# Swapping side chains on a minibinder for a molybdopterin converting factor subunit

The target was the small subunit of molybdopterin converting factor from *Parvularcula*, or possibly one domain of it.

Target sequence: MHVIFLGKFGDRFGPEAEIETDGLSTVADVMKRFDEDGALTASSTICVLDEEVVKPSAVIFGARELAFLPPVSGG

Its binding site spanned strands and loops, with nonpolar residues such as Leu6, Ile46, Val53, Leu69 and Val72 alongside the acidic Asp11, Glu16, Glu51 and Glu65. The binder, 92 residues long, met this surface with two helices.

Starting binder: SAAEVEALLAAQRKKIKAFMDLMAPFFAPLILEYNALEAKSKDTAKVEAKLSAAYRVYVRQIRPLSRRERRLQRRLDRLQGKPPSANALNDQ

Here is the predicted structure of the unmutated complex.
Amino acid sequence: MHVIFLGKFGDRFGPEAEIETDGLSTVADVMKRFDEDGALTASSTICVLDEEVVKPSAVIFGARELAFLPPVSGG
Amino acid sequence: SAAEVEALLAAQRKKIKAFMDLMAPFFAPLILEYNALEAKSKDTAKVEAKLSAAYRVYVRQIRPLSRRERRLQRRLDRLQGKPPSANALNDQ
Repeated sequence: MHVIFLGKFGDRFGPEAEIETDGLSTVADVMKRFDEDGALTASSTICVLDEEVVKPSAVIFGARELAFLPPVSGG
Repeated sequence: SAAEVEALLAAQRKKIKAFMDLMAPFFAPLILEYNALEAKSKDTAKVEAKLSAAYRVYVRQIRPLSRRERRLQRRLDRLQGKPPSANALNDQ
């Protein structure tokens, strides 16, 4: 599965990655794979699965692409 | 040479980042609206559709840039004797 990190997530995780989805069921599971200190899960991260905005509970089976949009902070 | 490919790769990554920065103003107000509605437990369907549409425009433009970045990374890996999956999280 192809993963895209937008904005400041791109600075931290790189703009893109390829992952194996074996053992991963949901968008939240993918977030945990990258999220050692809670940067992806700690705030209002917006998840886009196959070009549709989804909740972290969304199932990833059969999906080709997942993107993470960071929250827009006041500073 | 490996140094030449490293320079091309750095330039390509700067180009990708510049495009991401160019697109950020199109996403920022939609992200703020989404988060405000979520915080109040309000319906987000309209802003989700706008975010999905903005993302489709973005991904169409970023894809050729990402393909070139991956080609350069594979070329650098070969010149440095690295395995083909060095930039992927493929281990369980």

Every structure and binding outcome here was computed, with no experimental measurement behind it. Below, residues belong to the binder unless marked as the target's.

## Variant 1: Leu32→Ile

The binder bearing Leu32→Ile was predicted to perform like the starting design, so Leu32 stayed. Either side chain reached from the first helix to target Val72, suggesting that this contact tolerated different branching.

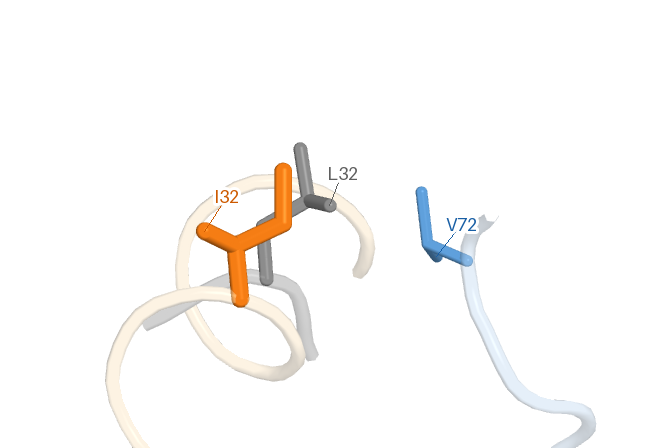
Leu32→Ile beside target Val72, with the old side chain gray, the new one orange and the target blue. The close-ups each come from a single predicted structure, whose polar contacts are dashed; some don't hold up in repeat predictions, and the text doesn't count them.

## Variant 2: Leu51→Ile and Gln61→His

When we introduced these second-helix swaps, we saw tighter predicted binding, and both were kept. Leu51 had touched target Ile46 and Val53, whereas Ile51 touched only the latter. Neither residue at 61 made a lasting contact, so the contacts left the gain unexplained.

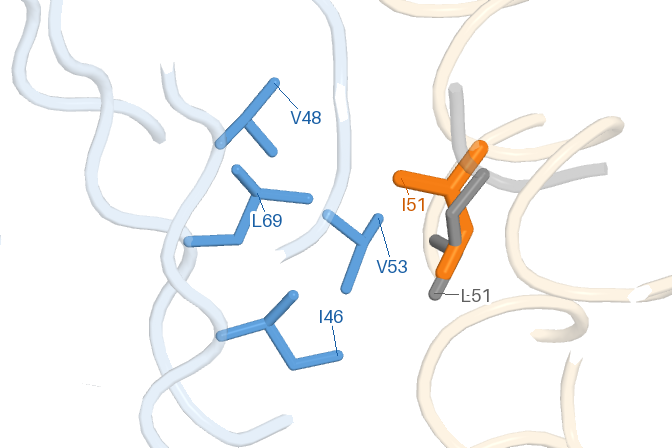
Leu51→Ile among target Ile46, Val48, Val53 and Leu69.

## Variant 3: Glu48→Tyr

Predicted affinity following Glu48→Tyr turned out far lower, and the swap was dropped. Glu48, in the second helix, had rested against target Val53, but the variant could not be placed reliably. The bulky, less polar ring may have suited this spot poorly.

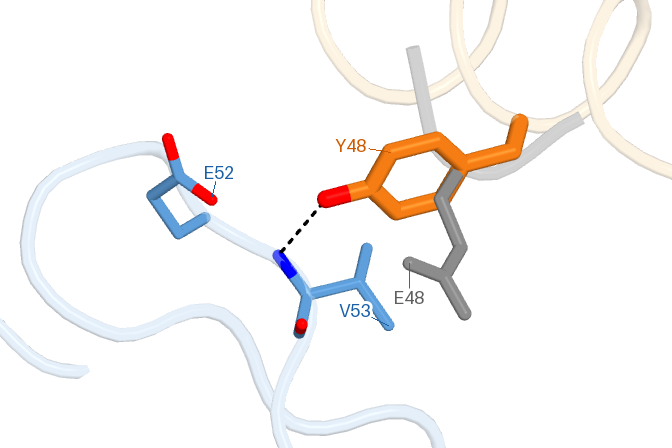
Glu48→Tyr near target Glu52 and Val53.

## Variant 4: Tyr34→Ala

The binder bearing Tyr34→Ala fell far below the best design so far in the predictions and was discarded. Tyr34, in the first helix, had covered target Ile46 and Val53; with alanine, no dependable pose emerged. A lone methyl group was probably too small for this nonpolar patch.

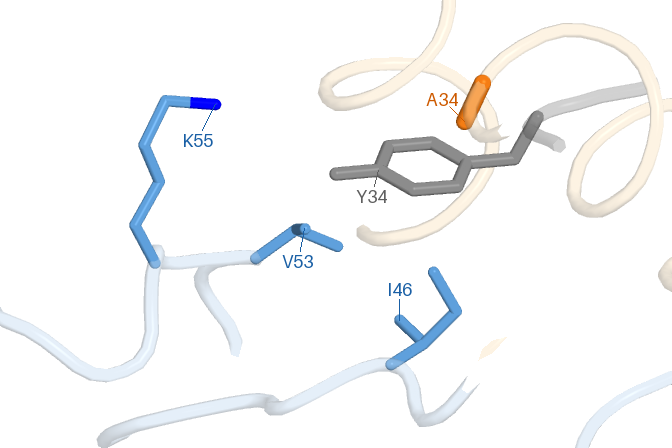
Tyr34→Ala with target Ile46, Val53 and Lys55.

## Variant 5: Glu48→Arg

With Glu48→Arg introduced, modelled binding held steady, and Glu48 remained. Arginine leaned on target Val53 as glutamate had. The sign of the charge seemed unimportant, perhaps because both residues offer a flexible carbon stem with a water-loving tip.

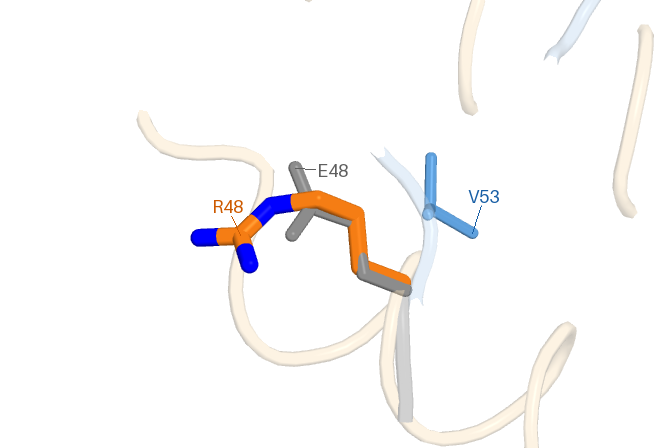
Glu48→Arg beside target Val53.

## Variant 6: Ile51→Tyr

Computed affinity after Ile51→Tyr came out lower, so isoleucine stayed. Ile51 had sat against target Val53, while the variant's placement was uncertain. A space that accepted leucine and isoleucine may have been too tight for an aromatic ring.

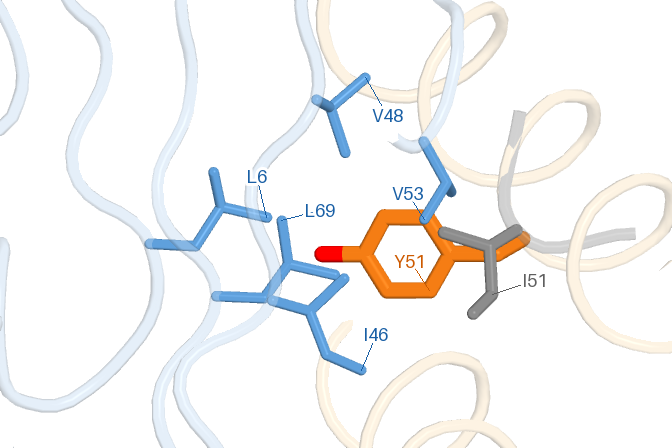
Ile51→Tyr laid onto the earlier design's pose, among target Leu6, Ile46, Val48, Val53 and Leu69.

## Variant 7: Ala28→Asp, Asn35→His and Glu69→Lys

The binder bearing these swaps was predicted to outperform the best design so far and replaced it. In the first helix, Asp28 kept alanine's contact with target Val72. His35 touched target Ser44 as asparagine had, but also hydrogen-bonded to its backbone and reached target Ile46. In the second helix, Lys69 formed a salt bridge with target Glu16, where the like-charged Glu69 had made no stable contact. Tyr34 lost target Val53. Charge pairing plausibly helped, although this variant isolated no single swap.

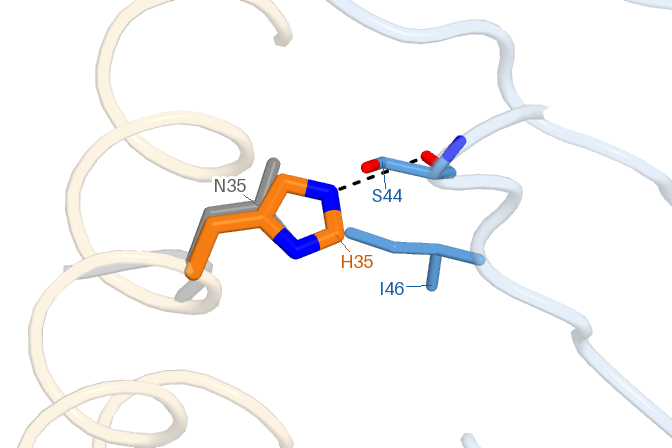
Asn35→His with target Ser44 and Ile46.

## Variant 8: Ile16→Glu, Glu48→Gln and Arg56→Val

When we introduced this trio, we saw much looser predicted binding, and none was kept. Ile16, in the first helix, had lain against target Pro15, a contact Glu16 lost. Gln48 and Val56, in the second, still touched target Val53 and Glu51 respectively, while Tyr55 lost target Leu6. Trading nonpolar packing for a charge at 16 may have hurt, but the blame could not be divided.

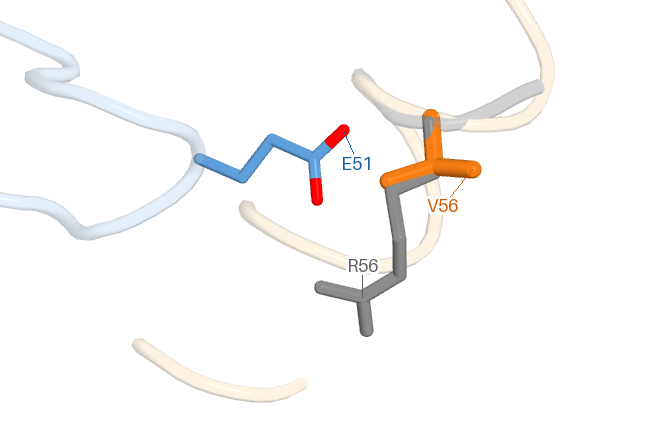
Arg56→Val beside target Glu51.

## Variant 9: Phe27→His, Asp28→Glu and Arg56→Asn

Predicted affinity following these swaps turned out far lower, and all were rejected. Phe27, in the first helix, had covered target Leu6 and Leu69, while Asp28 met target Val72 and Arg56 met target Glu51. The variant had no trustworthy pose. Putting polar histidine against two leucines was one possible cause, untested alone.

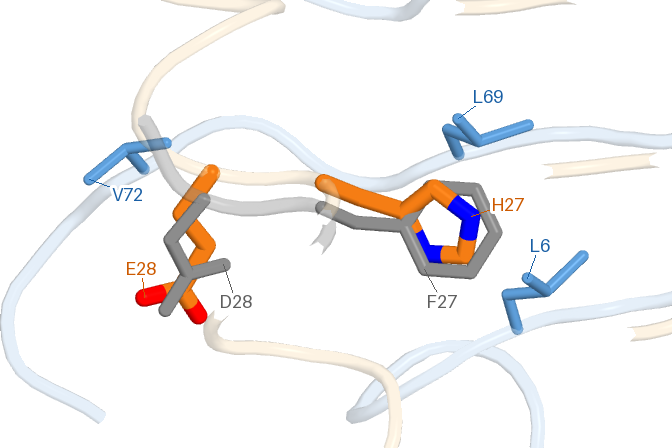
Phe27→His and Asp28→Glu with target Leu6, Leu69 and Val72.

## Variant 10: His35→Asn

The binder bearing His35→Asn matched the best design so far in the predictions, and His35 stayed. Asparagine still touched target Ser44 but lost the backbone hydrogen bond and target Ile46. Tyr34 regained target Val53, and Tyr55 lost target Leu6. This reversal suggested that variant 7 owed more to Asp28, Lys69 or both.

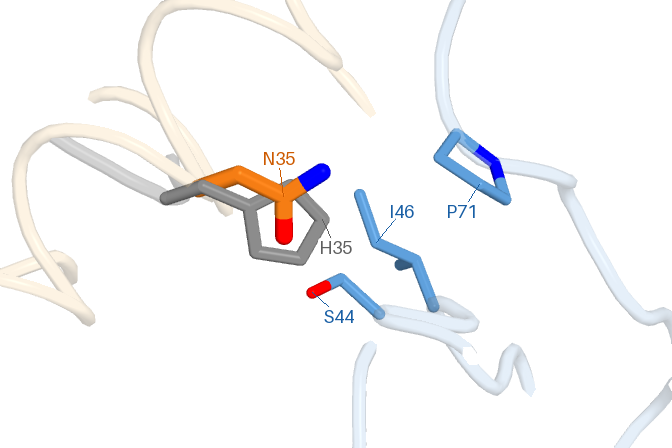
His35→Asn near target Ser44, Ile46 and Pro71.

## Variant 11: Tyr58→Ile

Introducing Tyr58→Ile in the second helix gave tighter modelled binding, and the swap was carried forward. Tyrosine had touched target Leu6, whereas isoleucine had no consistent partner. Met20 gained target Ile4 and Pro15, but Asp21 approached the like-charged target Asp11, Tyr55 lost target Leu6, and Arg70 lost its salt bridge to target Glu16. These mixed changes offered no clear explanation.

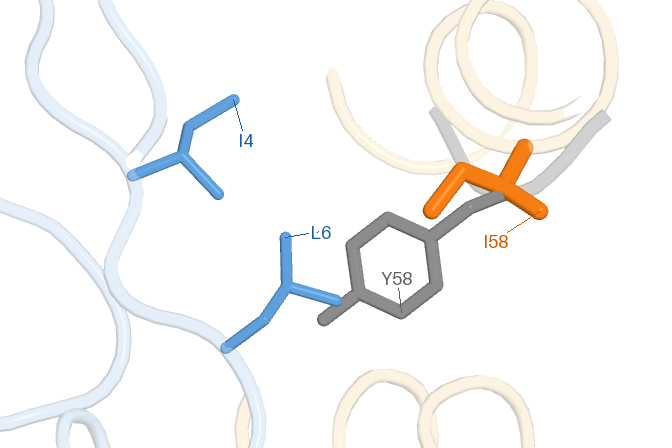
Tyr58→Ile with target Ile4 and Leu6.

## Variant 12: Met20→Asp

Computed affinity after Met20→Asp was far lower, so methionine remained. This first-helix position exchanged packing against target Ile4 and Pro15 for a hydrogen bond to the backbone of target Gly7. The binder shifted, with Lys17 leaving target Asp11 and Arg70 moving from target Glu18 to Glu16. The new polar contacts probably could not repay the cost of setting a charge against nonpolar surface.

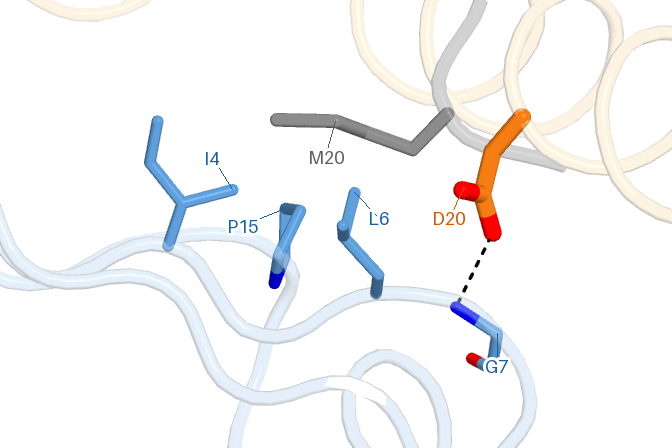
Met20→Asp among target Ile4, Leu6, Gly7 and Pro15.

## Variant 13: Glu48→Leu

The binder bearing Glu48→Leu was predicted to underperform the best design so far and was set aside. Leucine preserved the contact with target Val53, but Tyr34's hydrogen bond and Glu38's salt bridge to target Lys55 disappeared, as did His35's contact with target Ile46. Alongside the tyrosine and arginine results, this suggested that position 48 preferred a flexible, polar-tipped side chain.

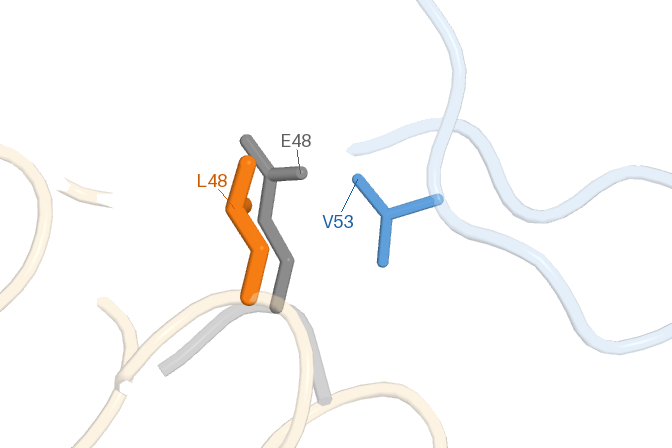
Glu48→Leu beside target Val53.

## Variant 14: Asp21→Glu and Tyr34→Ile

When we introduced these first-helix swaps, predicted binding held steady, and neither was adopted. Glu21 remained near the like-charged target Asp11. Ile34 only grazed target Ile46 and lacked tyrosine's hydrogen bond to target Lys55, while His35 and Glu38 also lost contacts. New hydrogen bonds from Met20 and Arg56 to the target's backbone may have compensated. In this setting isoleucine sufficed where alanine earlier had not, perhaps through its greater bulk.

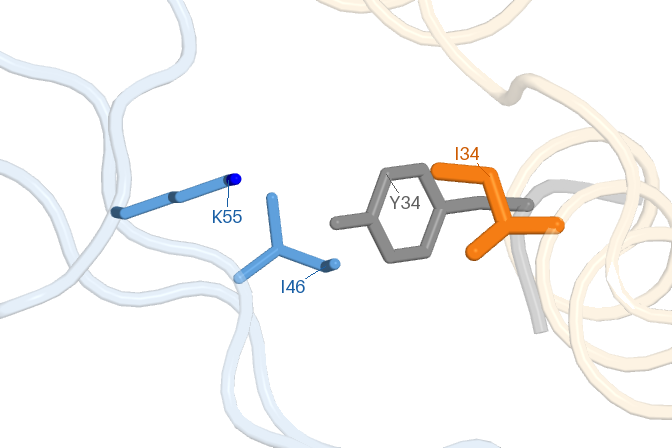
Tyr34→Ile with target Ile46 and Lys55.

## Variant 15: Ala88→Gly and Asp91→Asn

Predicted affinity following these loop swaps was essentially unchanged, and neither was kept. Gly88 lost alanine's contacts with target Ala17 and Glu18, and position 91 had no regular partner in either form. Those alanine contacts apparently contributed little.

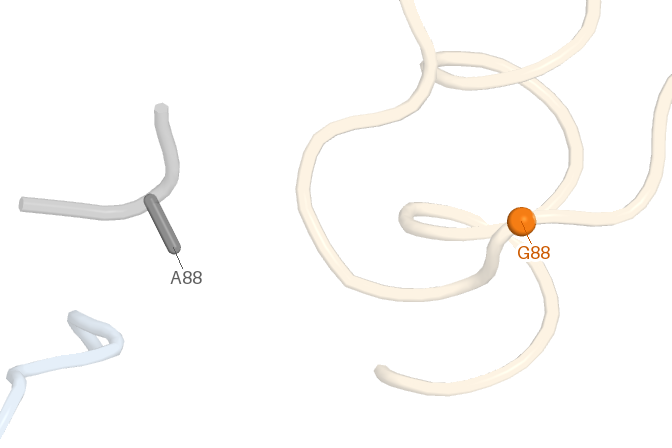
Ala88→Gly, with the old binder laid onto the new pose and no target residue close enough to draw.

## Variant 16: Ser66→Leu

The binder bearing Ser66→Leu outperformed the best design so far in the predictions and was retained. Serine, in the second helix, had hydrogen-bonded to target Glu16; leucine instead nestled against target Ile4, Pro15 and Glu16. Met20 moved from target Ile4 and Pro15 to Gly7, Met23 and Tyr55 gained target Leu6, and Asp21 no longer crowded target Asp11. Covering nonpolar surface was plausibly worth more than the lost hydrogen bond.

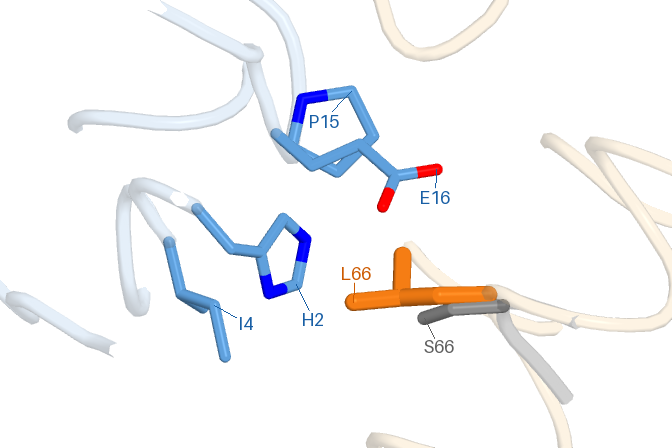
Ser66→Leu, with the old binder laid onto the new pose, near target His2, Ile4, Pro15 and Glu16.

## The resulting design

Variant 16 was the best overall, with far better predicted binding than the start and a confidently modelled interface. It carried Ala28→Asp, Asn35→His, Leu51→Ile, Tyr58→Ile, Gln61→His, Ser66→Leu and Glu69→Lys.

Final binder: SAAEVEALLAAQRKKIKAFMDLMAPFFDPLILEYHALEAKSKDTAKVEAKISAAYRVIVRHIRPLLRRKRRLQRRLDRLQGKPPSANALNDQ

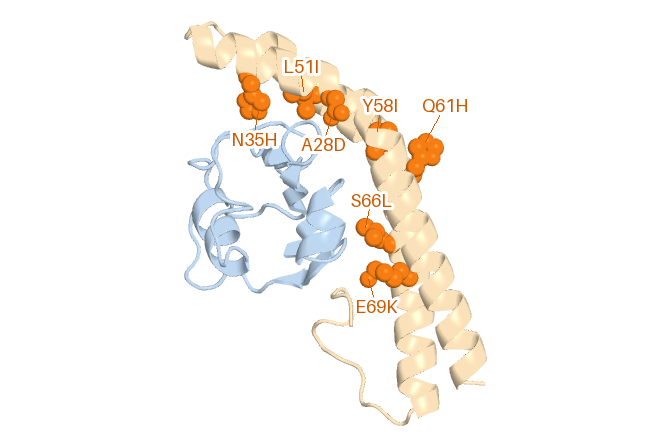
The final complex, with the target pale blue, the binder pale orange and side chains that differ from the start as orange spheres.

## What this target wanted from a binder

The predictions favored nonpolar cover across the site: Leu66 and Ile16 around target Pro15, Met20 and Met23 at target Leu6, Phe27 at target Leu69, Ile31 and Tyr34 at target Ile46, and Ile51 at target Val53. Tyr55, never swapped, spanned target Leu6, Val48 and Ala67. Isoleucine was preferred to tyrosine at 58 despite lacking a steady contact.

Around that core, the favored design paired positive side chains with acids: Lys17 with target Asp11, Arg56 and Arg63 around target Glu51, and Lys69 and Arg70 with target Glu16. None of these pairs was tested alone.

The predictions disfavored aspartate at 20, alanine at 34, tyrosine at 51, and leucine or tyrosine at 48, where a flexible side chain of either charge served.